# Editing an antibody against a Bradyrhizobium cold-shock protein

We start with an antibody Fv, its heavy and light chains resting across a cold-shock protein from Bradyrhizobium.

Target: MATGIVKWFNATKGFGFIQPDDGGQDVFVHISAVERASLSGLAEGQKVSYEVQVDQKRGKSSAENLRV

Starting design: VH: EVQLVESGGGLVQPGGSLRLSCVASGFTFNDHAMNWVRQAPGKGLEWLSYITPLGLATYYADSVKGRFTISRDNAKNSMYLQMNSLRAEDTAVYYCVRYYYEYDSSGPLDQIDSWGQGTLVTVSS VL: DIVMTQSPLSLPVTPGEPASISCRSSQSLLRSGYNLLDWYLQKPGQSPQLLIYLASNRASGVPDRFSGSGSGTDFTLKISRVEAEDVGVYYCMQWLSGYTFGQGTRLEIK

Modelled complex:
């Protein structure tokens, strides 16, 4: 379980980025993960905890299991 | 292969109502926000509305707020636009659009947009 | 609301020559290191297709003769050598707050 701060989230485009607390690369978050956590969106500067989900077959990673 | 097929366009009188449908295939529909965009004949593009993957939130451009309602039925892979109190300036081709964007820790990935063929709505006396 | 202004609105080009299209926004589109601006091409009789996302990244399948640049309020789409299939209307689109398209730039072969 990682923690970070939402850099921005755009509900119209359906995605955003989280800045990890440890200073690593920005973590992509899709609106589907936000809705699965029963959230309608994320706000800039919002603290979140999340898990990095890696799809090795497609070479993609994203934030999942969000908690605010 | 991603496909979006709009339907329900036609001729309608001012003040009338019309319901547009968009049937999706080739992707997991309930993982994606969906959008309506229109284009008046000979004019530019205008974004109208979106709905989140599970329908928890909807948003509307000011030009249609209060008159148009976006909805979705994820069991049918379908999105709808209910258009009420139609005006001549609503005459346009209406597109169903999925915006999709992928990014990982190694940098940006491709953005994959999908647009339907459009359905024509004509609002005329 | 964010206003998007394109120039020129009409762009006749000789085949093989470069083309450049400008897009200006009324507010900065730069948010935390990202420029929230895309470019689209609508060819005659077709739905719009994505060319450039986040100001400078080519979408899948877009030839490398297309490039995007700029930041904040000023953005440019360049075509290094215009080909006949490049004919159509080019739109910039901001998505910092909702969606706003520019007026479009009609590219034509002269």
């Amino acid at each position: 379980m990682a923690t970070g701060i939402v850099k921005w989230f755009n509900a119209t485009k359906g995605f955003g980025f989280i800045q990890p607390d440890d200073g690593g690369q920005d973590v992509f978050v899709h609106i589907s993960a936000v809705e699965r956590a029963s959230l309608s969106g994320l706000a800039e500067g919002q603290k979140v905890s999340y898990e990095v989900q890696v799809d090795q077959k497609r070479g993609k990673s994203s934030a999942e299991n969000l908690r605010v | 292969e991603v496909q979006l097929v709009e339907s329900g366009g036609g001729l309608v009188q001012p003040g009338g109502s019309l319901r547009l449908s968009c049937v999706a295939s080739g992707f997991t529909f309930n993982d994606h926000a969906m959008n309506w965009v229109r284009q008046a004949p000979g004019k530019g593009l205008e974004w109208l509305s979106y709905i989140t993957p599970l329908g928890l939130a909807t948003y509307y451009a000011d030009s249609v707020k209060g008159r148009f309602t976006i909805s979705r039925d994820n069991a049918k892979n379908s999105m709808y636009l209910q258009m009420n109190s139609l005006r001549a300036e609503d005459t346009a081709v209406y597109y169903c659009v999925r915006y999709y964007y992928e990014y990982d820790s190694s940098g940006p990935l491709d953005q994959i947009d999908s647009w339907g063929q459009g359905t024509l709505v004509t609002v005329s006396s | 609301d964010i206003v998007m202004t394109q120039s020129p609105l009409s762009l006749p080009v000789t085949p093989g020559e470069p083309a450049s299209i400008s897009c200006r926004s009324s507010q900065s589109l730069l948010r935390s290191g990202y420029n929230l601006l895309d470019w689209y091409l609508q060819k005659p009789g077709q739905s719009p297709q994505l060319l450039i996302y986040l100001a400078s990244n080519r979408a899948s399948g877009v030839p490398d003769r297309f490039s995007g640049s700029g930041s904040g309020t000023d953005f440019t789409l360049k075509i290094s050598r215009v080909e006949a299939e490049d004919v159509g209307v080019y739109y910039c689109m901001q998505w910092l707050s909702g969606y706003t398209f520019g007026q479009g730039t009609r590219l034509e072969i002269k």

Numbering runs sequentially along each chain. Heavy-chain CDR-H3 and the light-chain loops cover the target's aromatic strand residues, W8, F15, F17 and F28, and the lysines around them. To one side, CDR-H2 meets the target helix carrying I31 and E35.

All structures and binding effects here are computed and would need checking by experiment. We compare each mutant with the baseline, meaning the best design so far.

## 1. Heavy-chain Y101F/D104S, light-chain L96D

Heavy-chain Y101 rests on target F15, and heavy-chain D104 on target K60. Light-chain L96 grazes target N10.

The predicted effect on target engagement is an improvement, so this mutant becomes the baseline. Heavy-chain F101 touches target F15 and F28, and heavy-chain Y103 gains a backbone hydrogen bond with target S61. The serine and aspartate make only faint contacts. A hydroxyl-free ring may suit this aromatic patch, but the three edits share the credit.

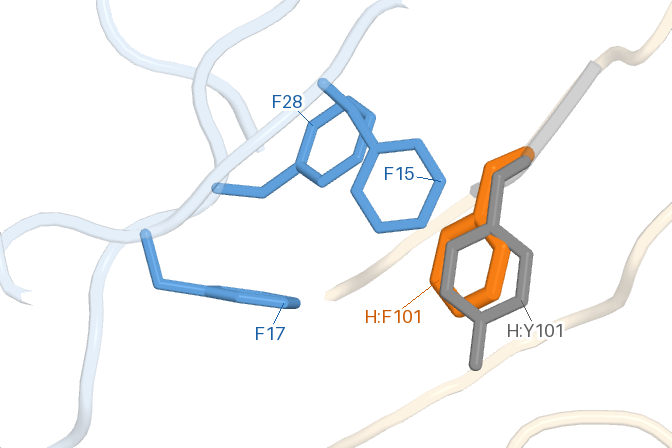
Heavy-chain Y101F beside target F15, F17 and F28, with the old side chain gray, the new one orange and target residues blue. Each close-up shows one of several predicted models, with close polar atoms joined by dashes; the text counts only contacts that most of the models share.

## 2. Heavy-chain S106K, light-chain D38L

Heavy-chain S106 makes a backbone hydrogen bond to target Q25, and light-chain D38 forms a salt bridge with target K13.

With these edits in place, the binder is predicted to bind far worse, and we keep the baseline. No reliable pose emerges, so we cannot read new contacts. Removing an acid and adding a lysine may be unwelcome on this lysine-rich face.

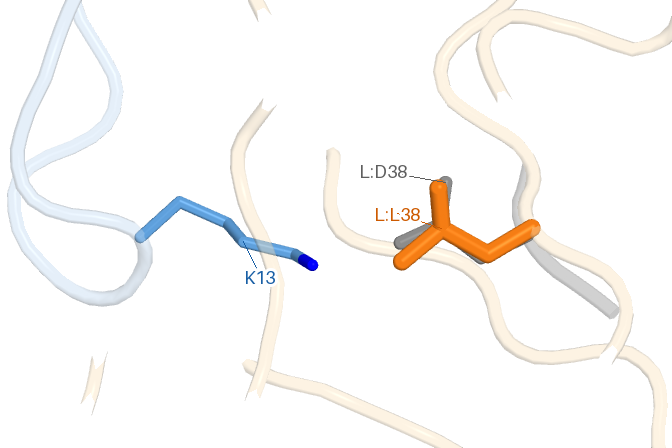
Light-chain D38L near target K13, with the mutant laid onto the earlier design's pose.

## 3. Heavy-chain T58I, light-chain S32D

Heavy-chain T58 has no lasting target contact. Light-chain S32 touches and hydrogen-bonds to target K7.

For binding, the pair is computed to be beneficial, and both edits carry forward. Light-chain D32 forms a salt bridge with target K7 and touches target W8, while heavy-chain I58 stays out of contact. The charge pair is the likelier explanation, even with the like charge of target D26 nearby.

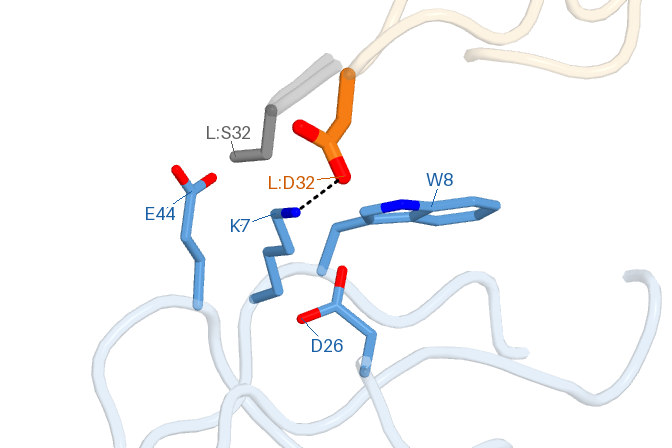
Light-chain S32D among target K7, W8, D26 and E44.

## 4. Heavy-chain L56K/Q111I

Heavy-chain L56 lies against target E35, S38 and S40, with a backbone hydrogen bond to E35. Heavy-chain Q111 brushes target K13.

In summary, we get a large predicted setback, and the baseline stands. The lysine still holds target E35 but leaves both serines, and the isoleucine makes no steady contact. A lysine beside a glutamate sounds attractive, yet no salt bridge appears, and leucine's packing may be worth more.

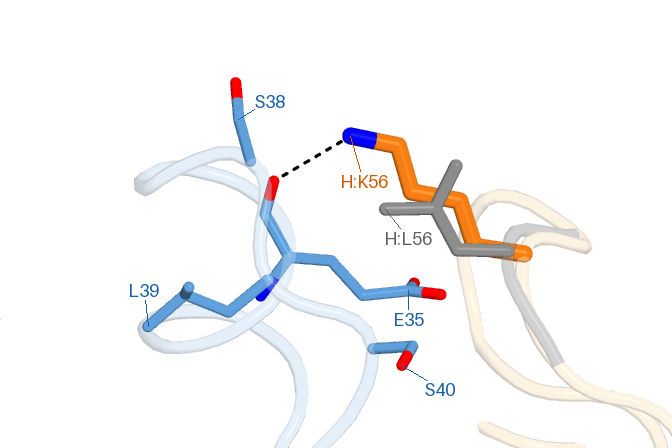
Heavy-chain L56K near target E35, S38, L39 and S40.

## 5. Heavy-chain L56G/F101Y

Heavy-chain L56 has those same contacts, and heavy-chain F101 currently sits against target K13 and F15.

Our screen predicts weaker binding, so neither edit stays. The tyrosine adds a hydrogen bond to target K13 and reaches target F28, but the glycine only skims target E35. Losing leucine's packing again looks costly, although neither edit is tested alone.

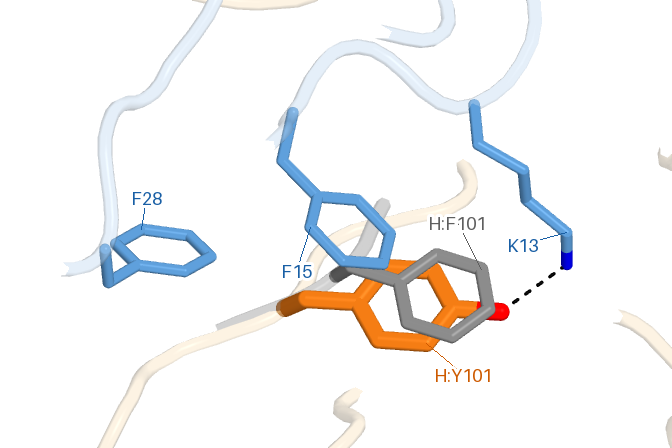
Heavy-chain F101Y with target K13, F15 and F28.

## 6. Heavy-chain P53M/E102D, light-chain R31K

Heavy-chain P53 touches target I31. Heavy-chain E102 forms a salt bridge with target K60, as light-chain R31 does with target E44.

As far as predicted binding goes, this set is strongly detrimental, and we drop it. The aspartate keeps its bridge, the lysine turns to target W8, and the methionine shifts to target S32 and E35. Heavy-chain D31 loses its bridge to target R36. Perhaps the rigid proline helps seat the heavy chain against the helix.

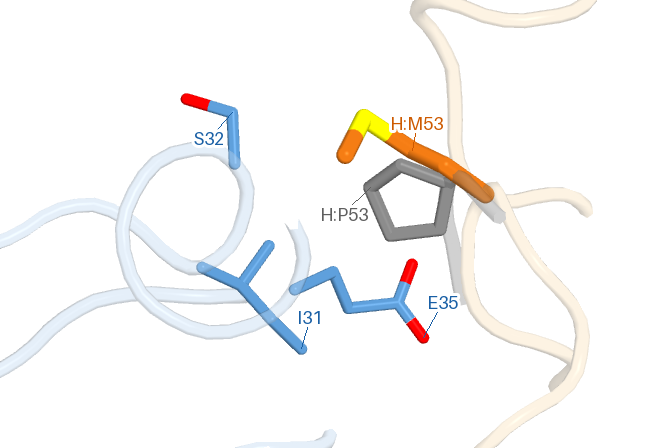
Heavy-chain P53M beside target I31, S32 and E35.

## 7. Light-chain R31L/L36F

Light-chain R31 pairs with target E44, and light-chain L36 leans on target W8.

Modelled target engagement improves, giving us a new baseline. Light-chain L31 now covers target W8, and light-chain F36 meets target K13 and F15. The bridge to target E44 goes, as does the one from light-chain D38 to target K13, though light-chain D96 gains a backbone hydrogen bond to that lysine. Nonpolar cover of exposed rings plausibly outweighs those charge pairs.

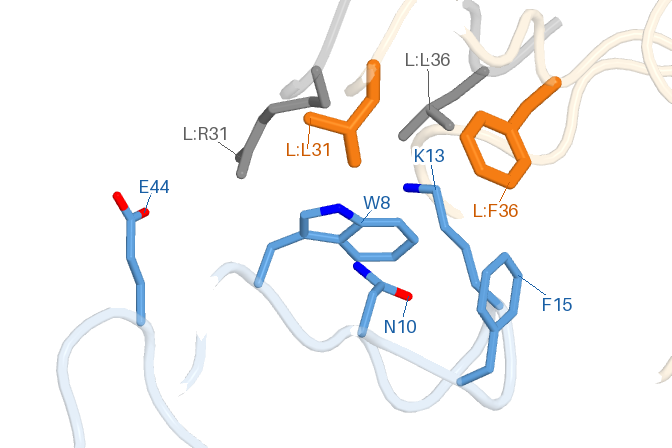
Light-chain R31L/L36F with target W8, N10, K13, F15 and E44.

## 8. Heavy-chain Y50W/Y100I/Y103L

Three heavy-chain tyrosines change. Y50 touches target A11 and T12, hydrogen-bonding to the A11 backbone. Y100 grazes target H30 and K60, and Y103 spans target F28, K60, S61 and S62.

With this trio, the binder is expected to bind much worse, so the baseline holds. The tryptophan lacks the hydrogen bond, the isoleucine has no steady partner, and the leucine keeps only target F28 and K60. Some helix contacts also disappear. Tyrosine's flat ring and hydroxyl may both matter, but we cannot apportion the loss.

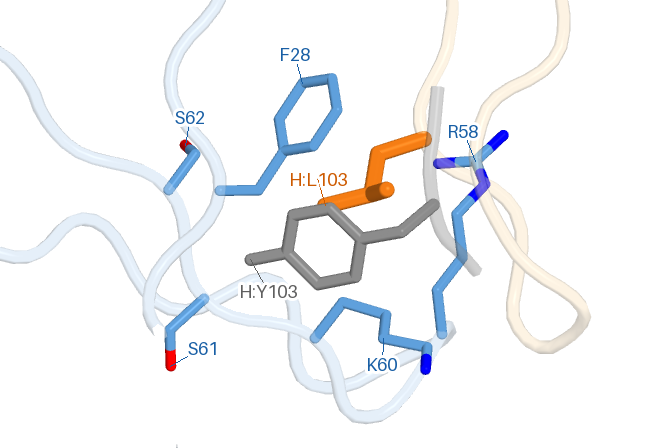
Heavy-chain Y103L near target F28, R58, K60, S61 and S62.

## 9. Heavy-chain S105I, light-chain G98L

Both small residues make only glancing contact, heavy-chain S105 with target G59 and light-chain G98 with target T12.

For predicted binding, the edits are beneficial, and we adopt both. The isoleucine settles against target G59 and K60, making a backbone-to-backbone hydrogen bond with G59, and the leucine meets target T12. Heavy-chain S104 and D110 gain a hydrogen bond and a salt bridge, respectively, to target K60. The larger side chains probably fill unused space.

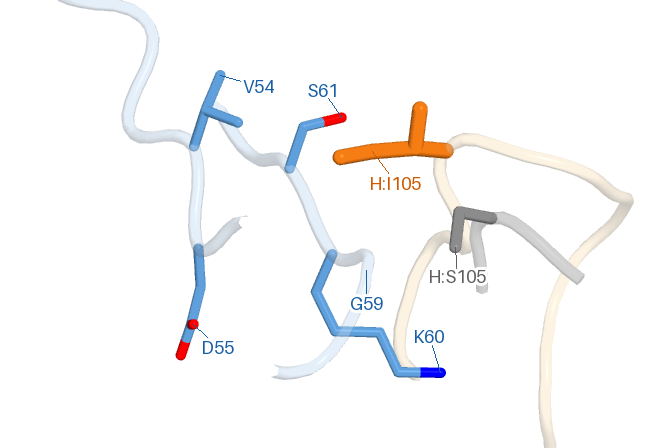
Heavy-chain S105I among target V54, D55, G59, K60 and S61.

## 10. Heavy-chain Y103E, light-chain D32V

Heavy-chain Y103 now lies on target F17 and F28, its backbone bonded to target S61. Light-chain D32 bridges to target K7 and hydrogen-bonds to target W8.

The computed verdict is a severe setback, and we discard the pair. The glutamate keeps the backbone bond but loses target F17, while the valine retains only nonpolar contact with target W8. The likely lesson is mismatched chemistry: a charge against aromatic rings, and a hydrocarbon where a lysine had a partner.

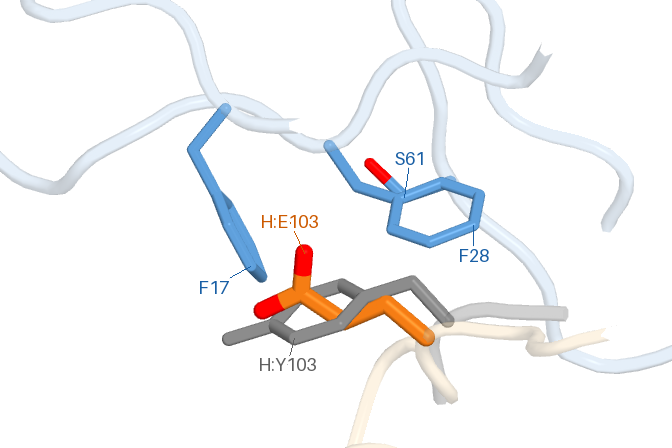
Heavy-chain Y103E with target F17, F28 and S61.

## 11. Heavy-chain S106G/D110T/D113A

Of these heavy-chain residues, only D110 currently has a steady contact, its salt bridge with target K60.

Our screen predicts essentially unchanged binding, and the baseline remains. The threonine just brushes target K60, the glycine grazes target Q25, and the alanine stays clear. This bridge seems dispensable, perhaps because other CDR-H3 residues also engage that lysine.

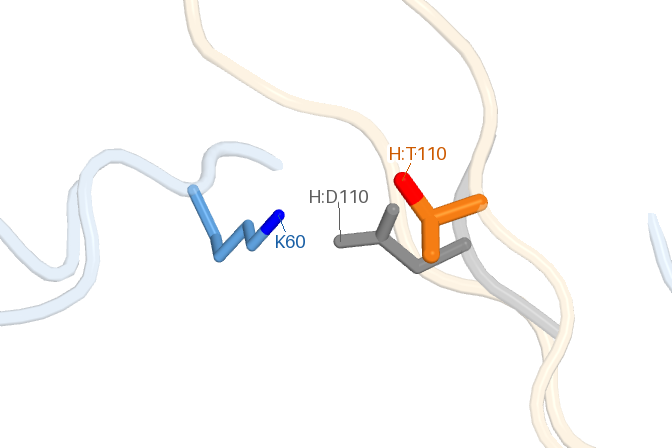
Heavy-chain D110T beside target K60.

## 12. Heavy-chain Y100F/F101Y/L109F

On the heavy chain, Y100 touches target H30, F101 touches target F15, and L109 covers target F15 and F28.

Where modelled binding is concerned, the set is neutral, so we leave it behind. Heavy-chain F109 extends to target F17, while heavy-chain F100 and Y101 make only light contact. Gains and losses may cancel, or these positions may simply tolerate similar side chains.

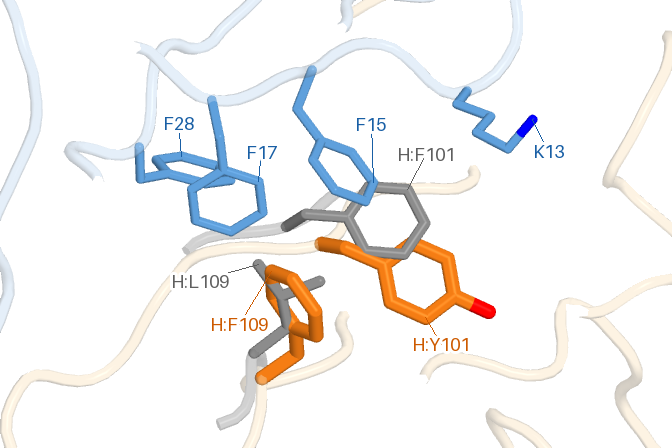
Heavy-chain F101Y/L109F with target K13, F15, F17 and F28.

## 13. Heavy-chain L109A, light-chain D96P

Heavy-chain L109 rests on target F15 and F28. Light-chain D96 now holds target K13 through a salt bridge and a backbone hydrogen bond.

Predicted engagement falls sharply, and the baseline stays. The alanine loses touch with the target, and the proline only grazes target N10. Heavy-chain Y103 also loses its backbone bond to target S61. Either edit could be responsible, since alanine is short and proline has neither a charge nor a backbone NH.

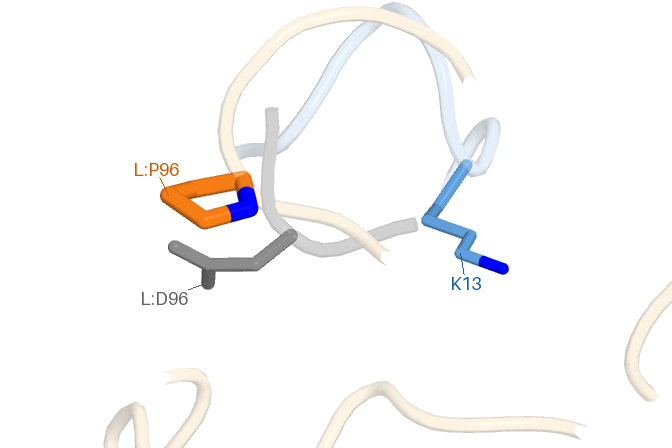
Light-chain D96P near target K13.

## 14. Heavy-chain Y100F, light-chain F36L

Heavy-chain Y100 contacts target H30, and light-chain F36 lies against target K13 and F15.

With both edits, the binder is predicted to bind worse, so we keep neither. The phenylalanine merely skims target R58, and the leucine has no steady contact. Because heavy-chain Y100F also appears in the neutral mutant 12, suspicion falls on the lost light-chain ring.

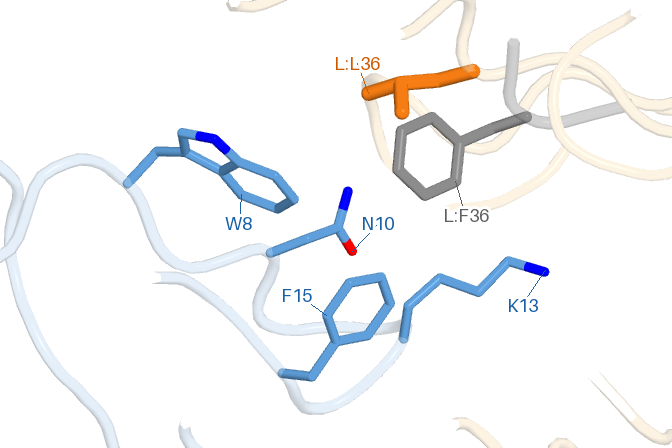
Light-chain F36L among target W8, N10, K13 and F15.

## 15. Heavy-chain A57N/P108T

Heavy-chain A57 sits lightly against target E35, and heavy-chain P108 has no lasting target contact.

For binding, this pair is computed to help, and it becomes the baseline. The asparagine hydrogen-bonds to the backbone of target S40, while heavy-chain S104 loses its bond to target K60. The new polar anchor may explain the gain, though the threonine, still out of contact, could affect loop shape.

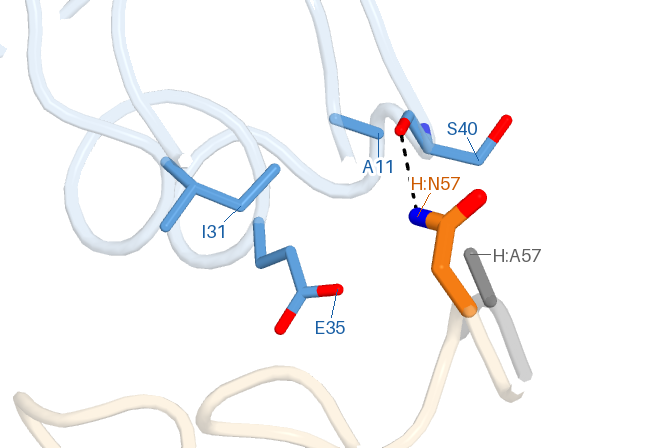
Heavy-chain A57N near target A11, I31, E35 and S40.

## What this target wants

Mutant 15 is our best design, with a confidently modelled interface and far better predicted binding than the start. It carries heavy-chain A57N/T58I/Y101F/D104S/S105I/P108T and light-chain R31L/S32D/L36F/L96D/G98L.

Final design: VH: EVQLVESGGGLVQPGGSLRLSCVASGFTFNDHAMNWVRQAPGKGLEWLSYITPLGLNIYYADSVKGRFTISRDNAKNSMYLQMNSLRAEDTAVYYCVRYYFEYSISGTLDQIDSWGQGTLVTVSS VL: DIVMTQSPLSLPVTPGEPASISCRSSQSLLLDGYNFLDWYLQKPGQSPQLLIYLASNRASGVPDRFSGSGSGTDFTLKISRVEAEDVGVYYCMQWDSLYTFGQGTRLEIK

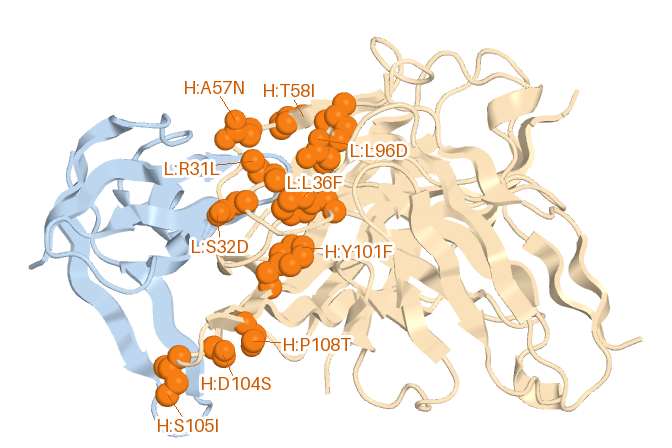
The whole final complex, with the target pale blue, the binder pale orange and side chains that differ from the start as orange spheres.

Every mutant combines edits, so preferences at single positions remain inferences. The predictions favor rings and sizeable nonpolar side chains over the target's aromatic face: heavy-chain F101, Y103 and L109, and light-chain L31 and F36. Around it, they favor acids at light-chain 32 and 96, facing target K7 and K13, and nonpolar bulk at heavy-chain 105 and light-chain 98. In and beside the target helix, they favor heavy-chain P53 and L56, with heavy-chain Y50 and N57 bonding to nearby loop backbone.

They disfavor shrinking heavy-chain L56 or L109, replacing the rings at heavy-chain 103 or light-chain 36, and removing the light-chain acids. Adding lysines is also best avoided, since every mutant that does so is predicted to bind far worse.